Designing an antibody against glutathione S-transferase GST-6.0

The target is glutathione S-transferase GST-6.0 from Gammaproteobacteria: MKLYYSSGACSLAPHIILAECGEKYTLEKVDLQNKKTESGKDFLLINMKGYVPALELNNKEILTEVGVILQYIAHQHPAAQLVAESNSFEHYKMLEWLSFISSEIHKNFGSLFAPQIPETYVEMIKAKINNRLKVLEQALEGKQYLFANRFTILDAYLFTVLRWAHHLKIPVENFAAVTDYFSRIKERPSVKQAMQEEGLIKP

The starting antibody variable domains, each numbered sequentially, are: VH: EVQLQQSGAELVKPGASVKLSCTASGFTSIASYAHWVKQRPEQGLEWIGRILAKSGEIKYDPKFQGKATITADTSSNSAYLQLSSLTSEDTAVYYCSREDIFSGREYWGQGTLVTVSA VL: DIQMTQSPSSLSASLGGKVTITCKASQDIHKYLAWYQHKPGKGPRLLIHYGSDSQPGIPSRFSGSGSGRDYSFSISNLEPEDIATYYCLQDKEGYTFGGGTKLEIK

Backbone model:
């Protein structure tokens, strides 16, 4: 499989899952400003939406969207227990969290990067993010992982977007359970491997 | 390779204005800050302000309110610092940096010397 | 406004030795503290961010620690290339550099 990525972007989530399950993969970096891959391809021909991640399968089919890619990779490696059995009630409870992370956490951070946004809108977005962090604080209290007491695709995604909170100076430190959780996931071997391969930490 | 190239040294008169530029090449992130930093002779570093390049959201240190104006042009991958009503206190080296919000990586320019002299 | 007190203002040490530089913030900055190396004629170089997180490509002999208001930066196994001025920066609320520490190696 080939993962199209940008260093530290939301593509880090499927990168972590690829490393966690021991999948064979290659990486291709994307210049998100110029919409070109490092091999010189027009990225819009790979993903017309112009975003990373994109996953090229061995048969050359392309999957896009973080949550879809995460589930696809996880279902190829059921022994890693990164996702619940398809169509089970537990699977739908994971999809609830996946949808929440995507629409309530990731999208709110993404809105801060929109061109020409008014300052009053920036303050509204930051207040929404703070409210969503309160929800995560309650959910993580007394837990090592977001779901099912094990590392899953949810943790790879949540970790990835929480990294941006630190860089954007969102006051995550006001949430002790979220802070402890983030520190714990950061030390996981698959997370370190993915971050090293993206040039985010030392080899 | 990411490289930041700053505009050349400036010799300017008191009361004038100057506009410094900083252009990134090889920078691929769509989510970045551009920062400006001042260093007077034999003094430490002072942060002037930063702009979130794409959104235009900006923050200044209070000491530079009214003195400095920071802008960005995403099409040329450039950031600018305009200094107004120049005095001898504005004689310094001015550094730009770009901070990639996704990666946390930071890149710095070589500095631009501004000399304010009658 | 968050004020940063960096100590010492200058330091002299031997090759292969270890030095420690401290910064104290006027209020809790929750590890939003970075360490920079600055050599004349070059731009500053970020070494450590978030109190202790090393930048890629930074030698392991550079380290940071601390929490709350009190932060430390250490260089072990000093090398001639470490001659520079070192700055802390708080970035919790605004951006404030410490006064700097000039390191010389004798």
């Amino acid at each position: 499989m080939k993962l199209y990525y940008s260093s530290g972007a939301c593509s880090l989530a499927p990168h972590i899952i690829l490393a966690e399950c021991g999948e064979k993969y290659t990486l291709e970096k994307v210049d998100l400003q110029n919409k070109k891959t490092e091999s010189g391809k027009d990225f819009l021909l790979i993903n017309m939406k112009g975003y990373v991640p994109a996953l090229e399968l061995n048969n050359k089919e392309i999957l896009t969207e973080v949550g879809v890619i995460l589930q696809y990779i996880a279902h190829q490696h059921p022994a890693a227990q990164l996702v619940a059995e398809s169509n089970s009630f537990e699977h739908y409870k994971m999809l609830e969290w996946l949808s929440f992370i995507s629409s309530e956490i990731h999208k709110n951070f993404g809105s801060l990067f929109a061109p020409q946004i008014p300052e009053t809108y920036v303050e509204m977005i930051k207040a929404k993010i703070n409210n969503r962090l309160k929800v995560l604080e309650q959910a993580l209290e007394g837990k090592q992982y977001l779901f099912a007491n094990r590392f899953t695709i949810l943790d790879a995604y949540l970790f990835t977007v929480l990294r941006w909170a630190h860089h954007l100076k969102i006051p995550v430190e006001n949430f002790a359970a979220v802070t402890d959780y983030f520190s714990r996931i950061k030390e996981r071997p698959s997370v370190k491997q993915a971050m090293q391969e993206e040039g985010l930490i030392k080899p | 390779e990411v490289q930041l190239q700053q505009s050349g040294a400036e010799l300017v008169k008191p009361g004038a204005s100057v506009k410094l530029s900083c252009t990134a090449s090889g920078f691929t992130s769509i989510a970045s800050y551009a920062h400006w930093v001042k260093q007077r002779p034999e003094q430490g570093l002072e942060w002037i302000g930063r702009i979130l390049a794409k959104s235009g959201e900006i923050k200044y240190d209070p000491k530079f309110q009214g003195k400095a104006t920071i802008t960005a042009d995403t099409s040329s991958n450039s950031a600018y610092l305009q200094l107004s009503s120049l005095t001898s206190e504005d004689t310094a080296v001015y550094y730009c940096s770009r901070e990639d919000i996704f990666s946390g990586r930071e890149y710095w320019g070589q500095g631009t010397l501004v000399t304010v002299s009658a | 406004d968050i004020q940063m007190t960096q100590s010492p203002s200058s330091l002299s040490a031997s090759l292969g030795g270890k030095v420690t530089i401290t910064c104290k913030a006027s209020q809790d900055i929750h590890k939003y503290l970075a360490w920079y190396q600055h050599k004349p004629g070059k731009g500053p170089r970020l070494l450590i961010h978030y109190g202790s997180d090393s930048q890629p490509g930074i030698p392991s002999r550079f380290s940071g620690s601390g929490s709350g208001r009190d932060y430390s930066f250490s260089i072990s196994n000093l090398e001639p290339e470490d001659i520079a001025t070192y700055y802390c920066l708080q970035d919790k609320e605004g951006y404030t550099f410490g006064g700097g520490t000039k390191l010389e190696i004798k």

All structures and binding effects here come from calculation rather than experiment.

The first candidate changes heavy-chain glycine 104, in CDR-H3, to glutamate. The glycine only grazes target His167. This candidate is predicted to bind more tightly and becomes the parent sequence. Glu104 forms a salt bridge with target Arg163, and both hydrogen-bonds to and rests against His167. The gain probably comes from placing a carboxylate between polar partners that glycine, having no side chain, cannot engage.

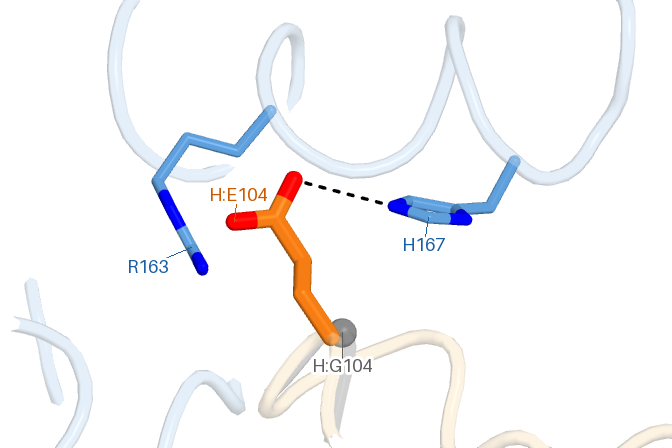
Heavy-chain glycine 104 to glutamate beside target Arg163 and His167, with the old residue gray, the new orange and the target blue. Each close-up shows one of several predicted models, with close polar atoms joined by dashes; the text counts only contacts that most of the models share.

The next candidate changes heavy-chain serine 32 to tyrosine in CDR-H1 and lysine 54 to glutamate in CDR-H2. Ser32 has no lasting target contact, while Lys54 lies against target Pro115. Predicted binding is better, and both replacements enter the parent sequence. Tyr32 brushes target Gln33, Glu54 skims target residues 113 to 116, and heavy-chain Thr28 gains a backbone hydrogen bond with target Leu32. These light contacts do not clearly explain the gain.

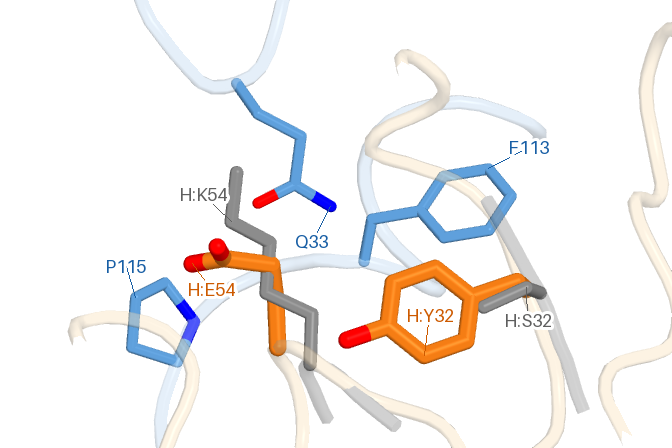
Heavy-chain lysine 54 to glutamate and serine 32 to tyrosine, with target Gln33, Phe113 and Pro115.

Light-chain lysine 31, in CDR-L1 and scarcely touching target His166, is next changed to tyrosine. The candidate is predicted to bind about equally well, so the parent sequence stands. The tyrosine makes the same faint contact, suggesting a peripheral position.

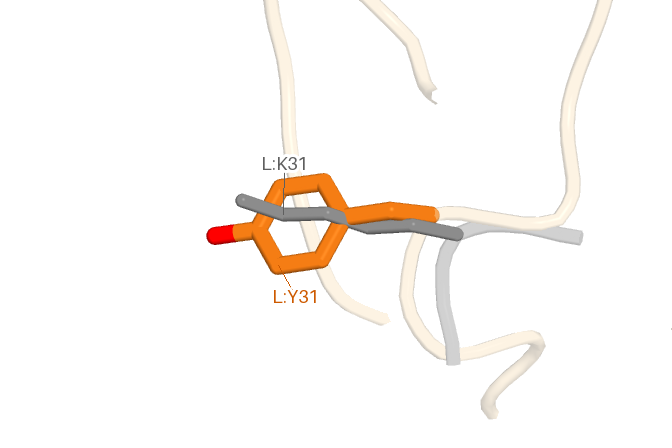
Light-chain lysine 31 to tyrosine, with no target residue near enough to draw.

Another candidate combines heavy-chain glutamate 99 to tyrosine with light-chain tyrosine 32 to glutamate. Glu99, in CDR-H3, hydrogen-bonds to target His167, and Tyr32, in CDR-L1, lies against target His166, Lys169 and Glu173. The pair is predicted to bind far more weakly and is discarded. Tyr99 keeps the His167 bond, but Glu32 engages only His166. Exchanging a broad ring for a negative charge near Glu173 may be costly, although the heavy-chain replacement could share the blame.

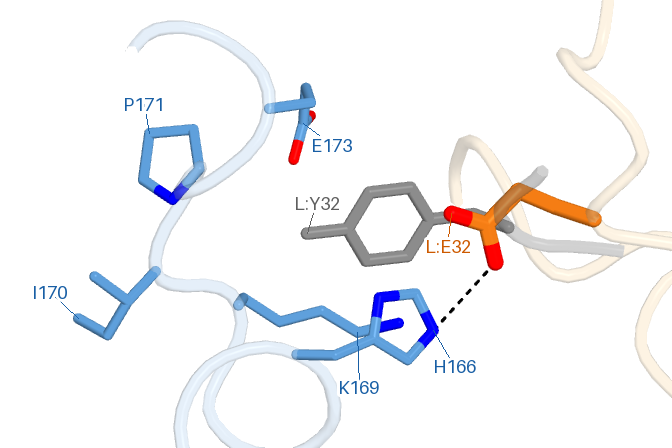
Light-chain tyrosine 32 to glutamate, with target His166, Lys169 and Glu173.

Heavy-chain tyrosine 33 to threonine is then paired with heavy-chain serine 55 to tryptophan. Tyr33, in CDR-H1, hydrogen-bonds to the backbone of target His167, while Ser55, in CDR-H2, makes backbone hydrogen bonds with target Gln116 and Ile117. Binding is predicted to be worse, and neither is kept. Thr33 loses steady contact, and Trp55 leans on Gln116 without the backbone bonds. Threonine seems too short, and tryptophan may be too bulky for the two backbones to meet.

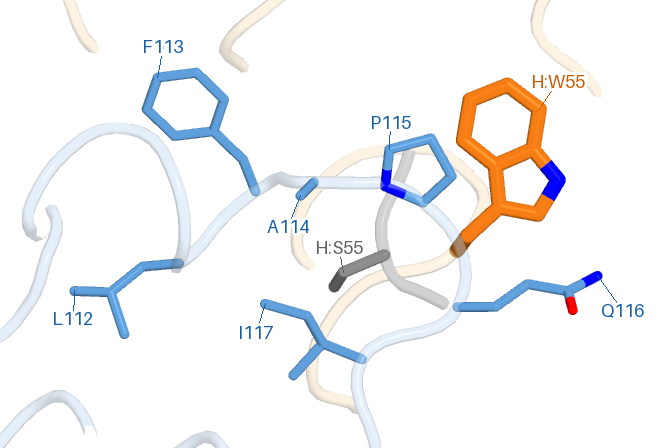
Heavy-chain serine 55 to tryptophan, beside target residues Leu112 to Ile117.

The following candidate changes heavy-chain leucine 52 to phenylalanine and light-chain proline 56 to valine. Leu52, in CDR-H2, touches target Phe113, and Pro56, in CDR-L2, touches target Leu200 and Ile201. It is predicted to bind more weakly and is dropped. Both new residues keep those partners, but heavy-chain Ser29 and Tyr33 lose hydrogen bonds to the target, so the cost may be indirect.

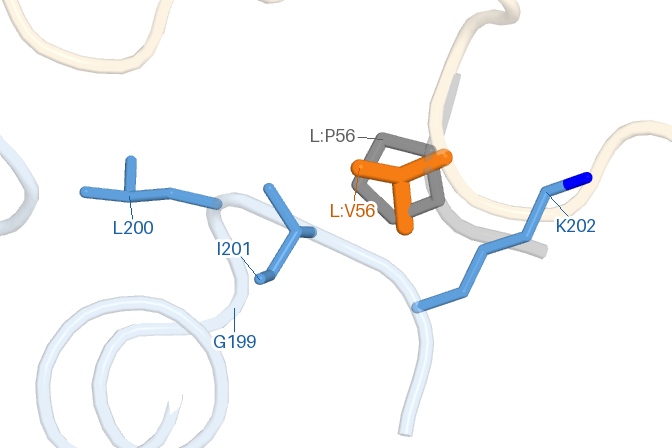
Light-chain proline 56 to valine, beside target residues Gly199 to Lys202.

Next come heavy-chain phenylalanine 102 to isoleucine and light-chain tyrosine 95 to phenylalanine. Phe102, in CDR-H3, nestles against target Gly8, Ala9 and Trp164, with a backbone hydrogen bond to Arg163. Tyr95, in CDR-L3, just reaches target Lys169. This candidate is predicted to bind much worse and is set aside. Ile102 retains those contacts, while Phe95 has no steady partner. A branched side chain may fill the site less well than a flat ring, but the contacts alone do not explain so large a loss.

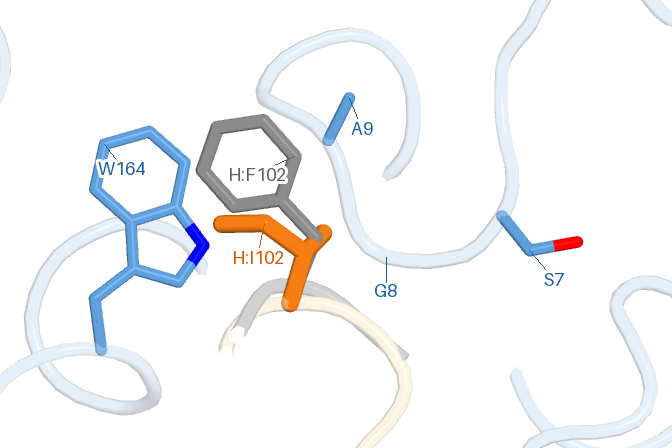
Heavy-chain phenylalanine 102 to isoleucine, with target Ser7, Gly8, Ala9 and Trp164.

On the light chain, histidine 30 to tyrosine is combined with aspartate 53 to glutamate. His30, in CDR-L1, rests on target Glu173, and Asp53, in CDR-L2, forms a salt bridge with target Lys186. The result is predicted to bind more tightly and becomes the parent sequence. Both contacts persist, while light-chain Tyr50 and Asp91 gain hydrogen bonds to target His167 and His166, respectively. The larger ring or the longer acid may seat the light chain better against this helix.

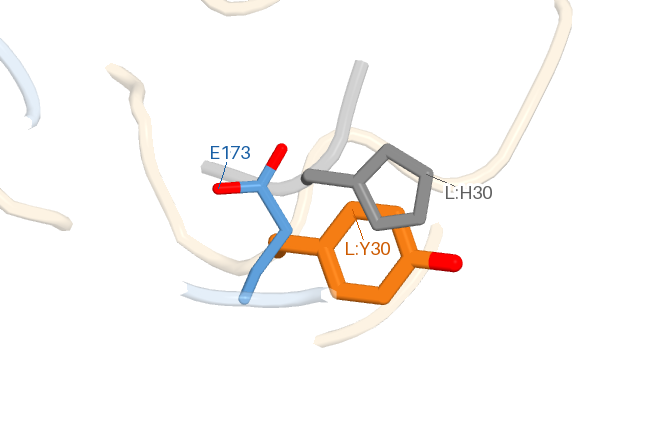
Light-chain histidine 30 to tyrosine, beside target Glu173.

A further candidate changes heavy-chain serine 55 to threonine and returns light-chain glutamate 53 to aspartate. Ser55 pairs with the backbone of target Gln116 and Ile117, and Glu53 with target Lys186. Weaker binding is predicted, so the parent sequence is retained. Asp53 keeps the salt bridge, but Thr55 touches target Phe113 and Ile117 without the backbone bonds. As with tryptophan, added bulk may disturb that pairing, though the shorter acid could also contribute.

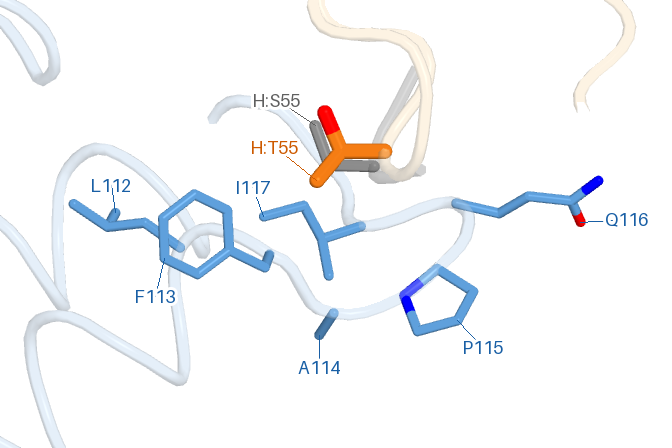
Heavy-chain serine 55 to threonine, beside target residues Leu112 to Ile117.

Heavy-chain phenylalanine 102, now touching target Phe113 as well as Gly8, Ala9, Arg163 and Trp164, is then changed to tyrosine. Predicted binding is essentially unchanged, and the parent sequence stays. Tyr102 keeps all these partners except Phe113. The site appears to accept either ring, with no net benefit from the hydroxyl.

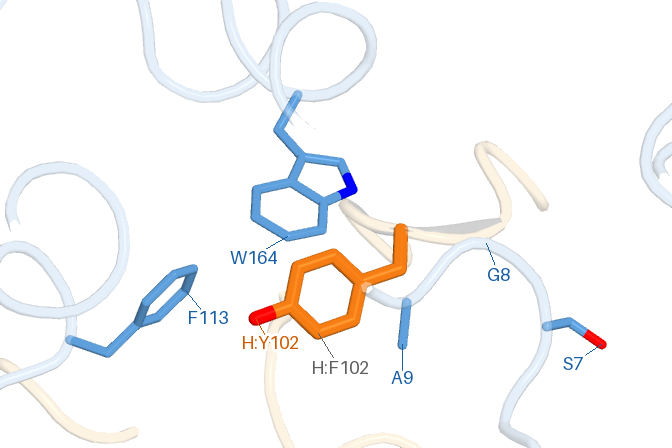
Heavy-chain phenylalanine 102 to tyrosine, with target Gly8, Ala9, Phe113 and Trp164.

Another candidate changes heavy-chain arginine 98 to asparagine at the base of CDR-H3, where the arginine only brushes target Gln33. It is predicted to bind worse and is not kept. Asn98 has no steady target contact, and heavy-chain Thr28 loses its backbone bonds with target Leu32 and Gln33. The arginine may therefore help hold neighboring CDR-H1 in position.

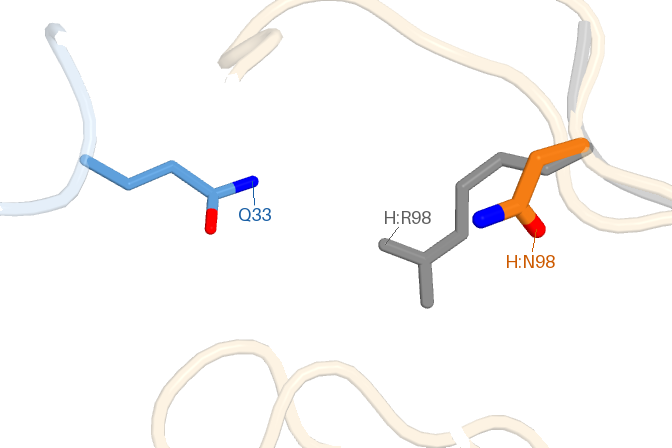
Heavy-chain arginine 98 to asparagine, with target Gln33.

Light-chain tyrosine 50 to threonine is next joined with light-chain aspartate 91 to serine. Tyr50, in CDR-L2, lies on target His166 and hydrogen-bonds to His167. Asp91, in CDR-L3, hydrogen-bonds to His166 and forms a salt bridge with target Lys169. The combination is predicted to bind far more weakly and is discarded. Thr50 loses contact, and Ser91 makes a backbone hydrogen bond with target Thr120 instead. Removing the ring and the charge together apparently lets the antibody shift on the target.

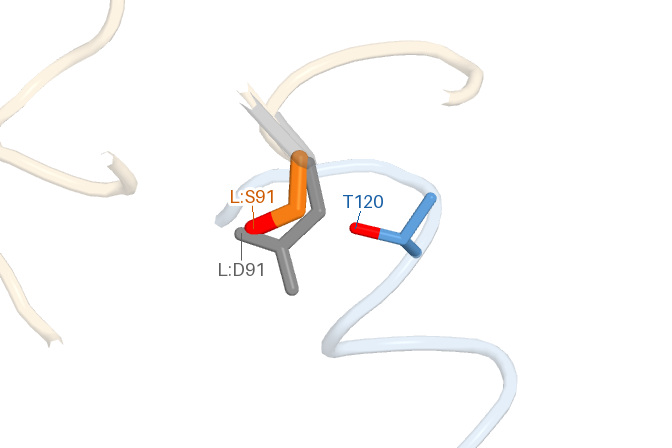
Light-chain aspartate 91 to serine near target Thr120, with the old antibody superimposed on the new pose.

The next replacements are heavy-chain serine 103 to arginine and light-chain tyrosine 32 to phenylalanine. Ser103, in CDR-H3, touches target Ser7, while Tyr32 rests on target His166 and hydrogen-bonds to Glu173. Much worse binding is predicted, and both are dropped. Arg103 reaches target Leu200 but brings its positive charge close to target Lys29. Phe32, lacking the hydroxyl, loses Glu173. Repulsion and the missing bond are both plausible causes.

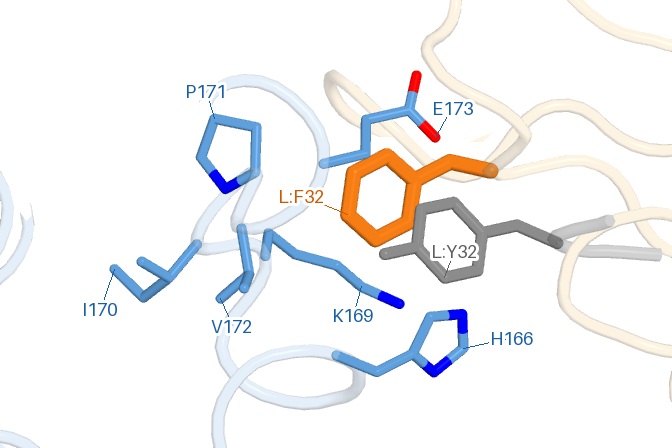
Light-chain tyrosine 32 to phenylalanine, with target His166, Lys169, Pro171 and Glu173.

Heavy-chain tyrosine 33 to methionine is then combined with heavy-chain arginine 50 to glutamate. Tyr33 lies against target His167 and bonds to its backbone, while Arg50, in CDR-H2, grazes target Lys169. This candidate is predicted to bind about as tightly as the parent sequence, which is retained. Met33 makes only faint contacts. Glu50 gains a salt bridge with Lys169, but light-chain Asp91 loses its own, so the lysine seems merely to exchange partners.

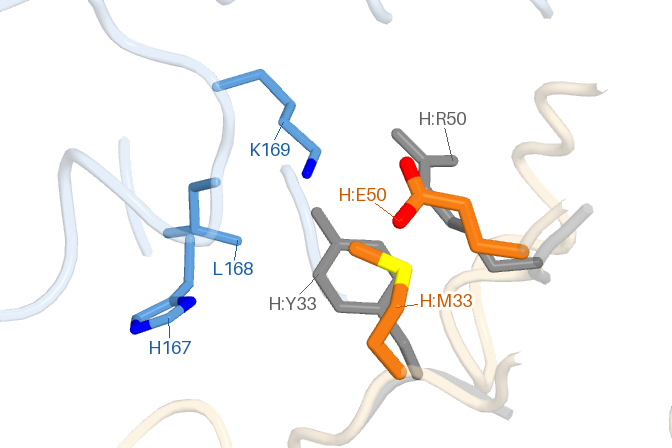
Heavy-chain tyrosine 33 to methionine and arginine 50 to glutamate, with target His167, Leu168 and Lys169.

The best design carries heavy-chain Tyr32, Glu54 and Glu104 with light-chain Tyr30 and Glu53, and is predicted to bind far better than the starting antibody: VH: EVQLQQSGAELVKPGASVKLSCTASGFTSIAYYAHWVKQRPEQGLEWIGRILAESGEIKYDPKFQGKATITADTSSNSAYLQLSSLTSEDTAVYYCSREDIFSEREYWGQGTLVTVSA VL: DIQMTQSPSSLSASLGGKVTITCKASQDIYKYLAWYQHKPGKGPRLLIHYGSESQPGIPSRFSGSGSGRDYSFSISNLEPEDIATYYCLQDKEGYTFGGGTKLEIK

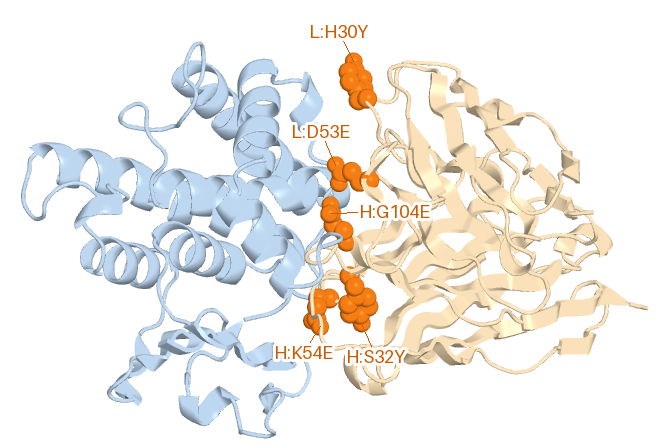
The final complex, with the target pale blue, the antibody pale orange and side chains that differ from the start as orange spheres.

Against this target, the predictions favor acids facing its basic residues: heavy-chain Glu104 at Arg163, the only gain traced to a single replacement, light-chain Asp91 at Lys169 and light-chain Glu53 at Lys186. They also favor light-chain tyrosines at positions 30, 32 and 50 along target His166, His167 and Glu173, and an aromatic ring at heavy-chain 102 against target Gly8, Ala9 and Trp164. Heavy-chain 55 appears best left as a small serine beside the target's Gln116 and Ile117 backbone, and heavy-chain 98 as arginine.

On the less certain evidence of paired replacements, the predictions argue against bulk at heavy-chain 55, positive charge at heavy-chain 103, loss of the light-chain Tyr32 hydroxyl, and shortening light-chain Tyr50 while neutralizing Asp91.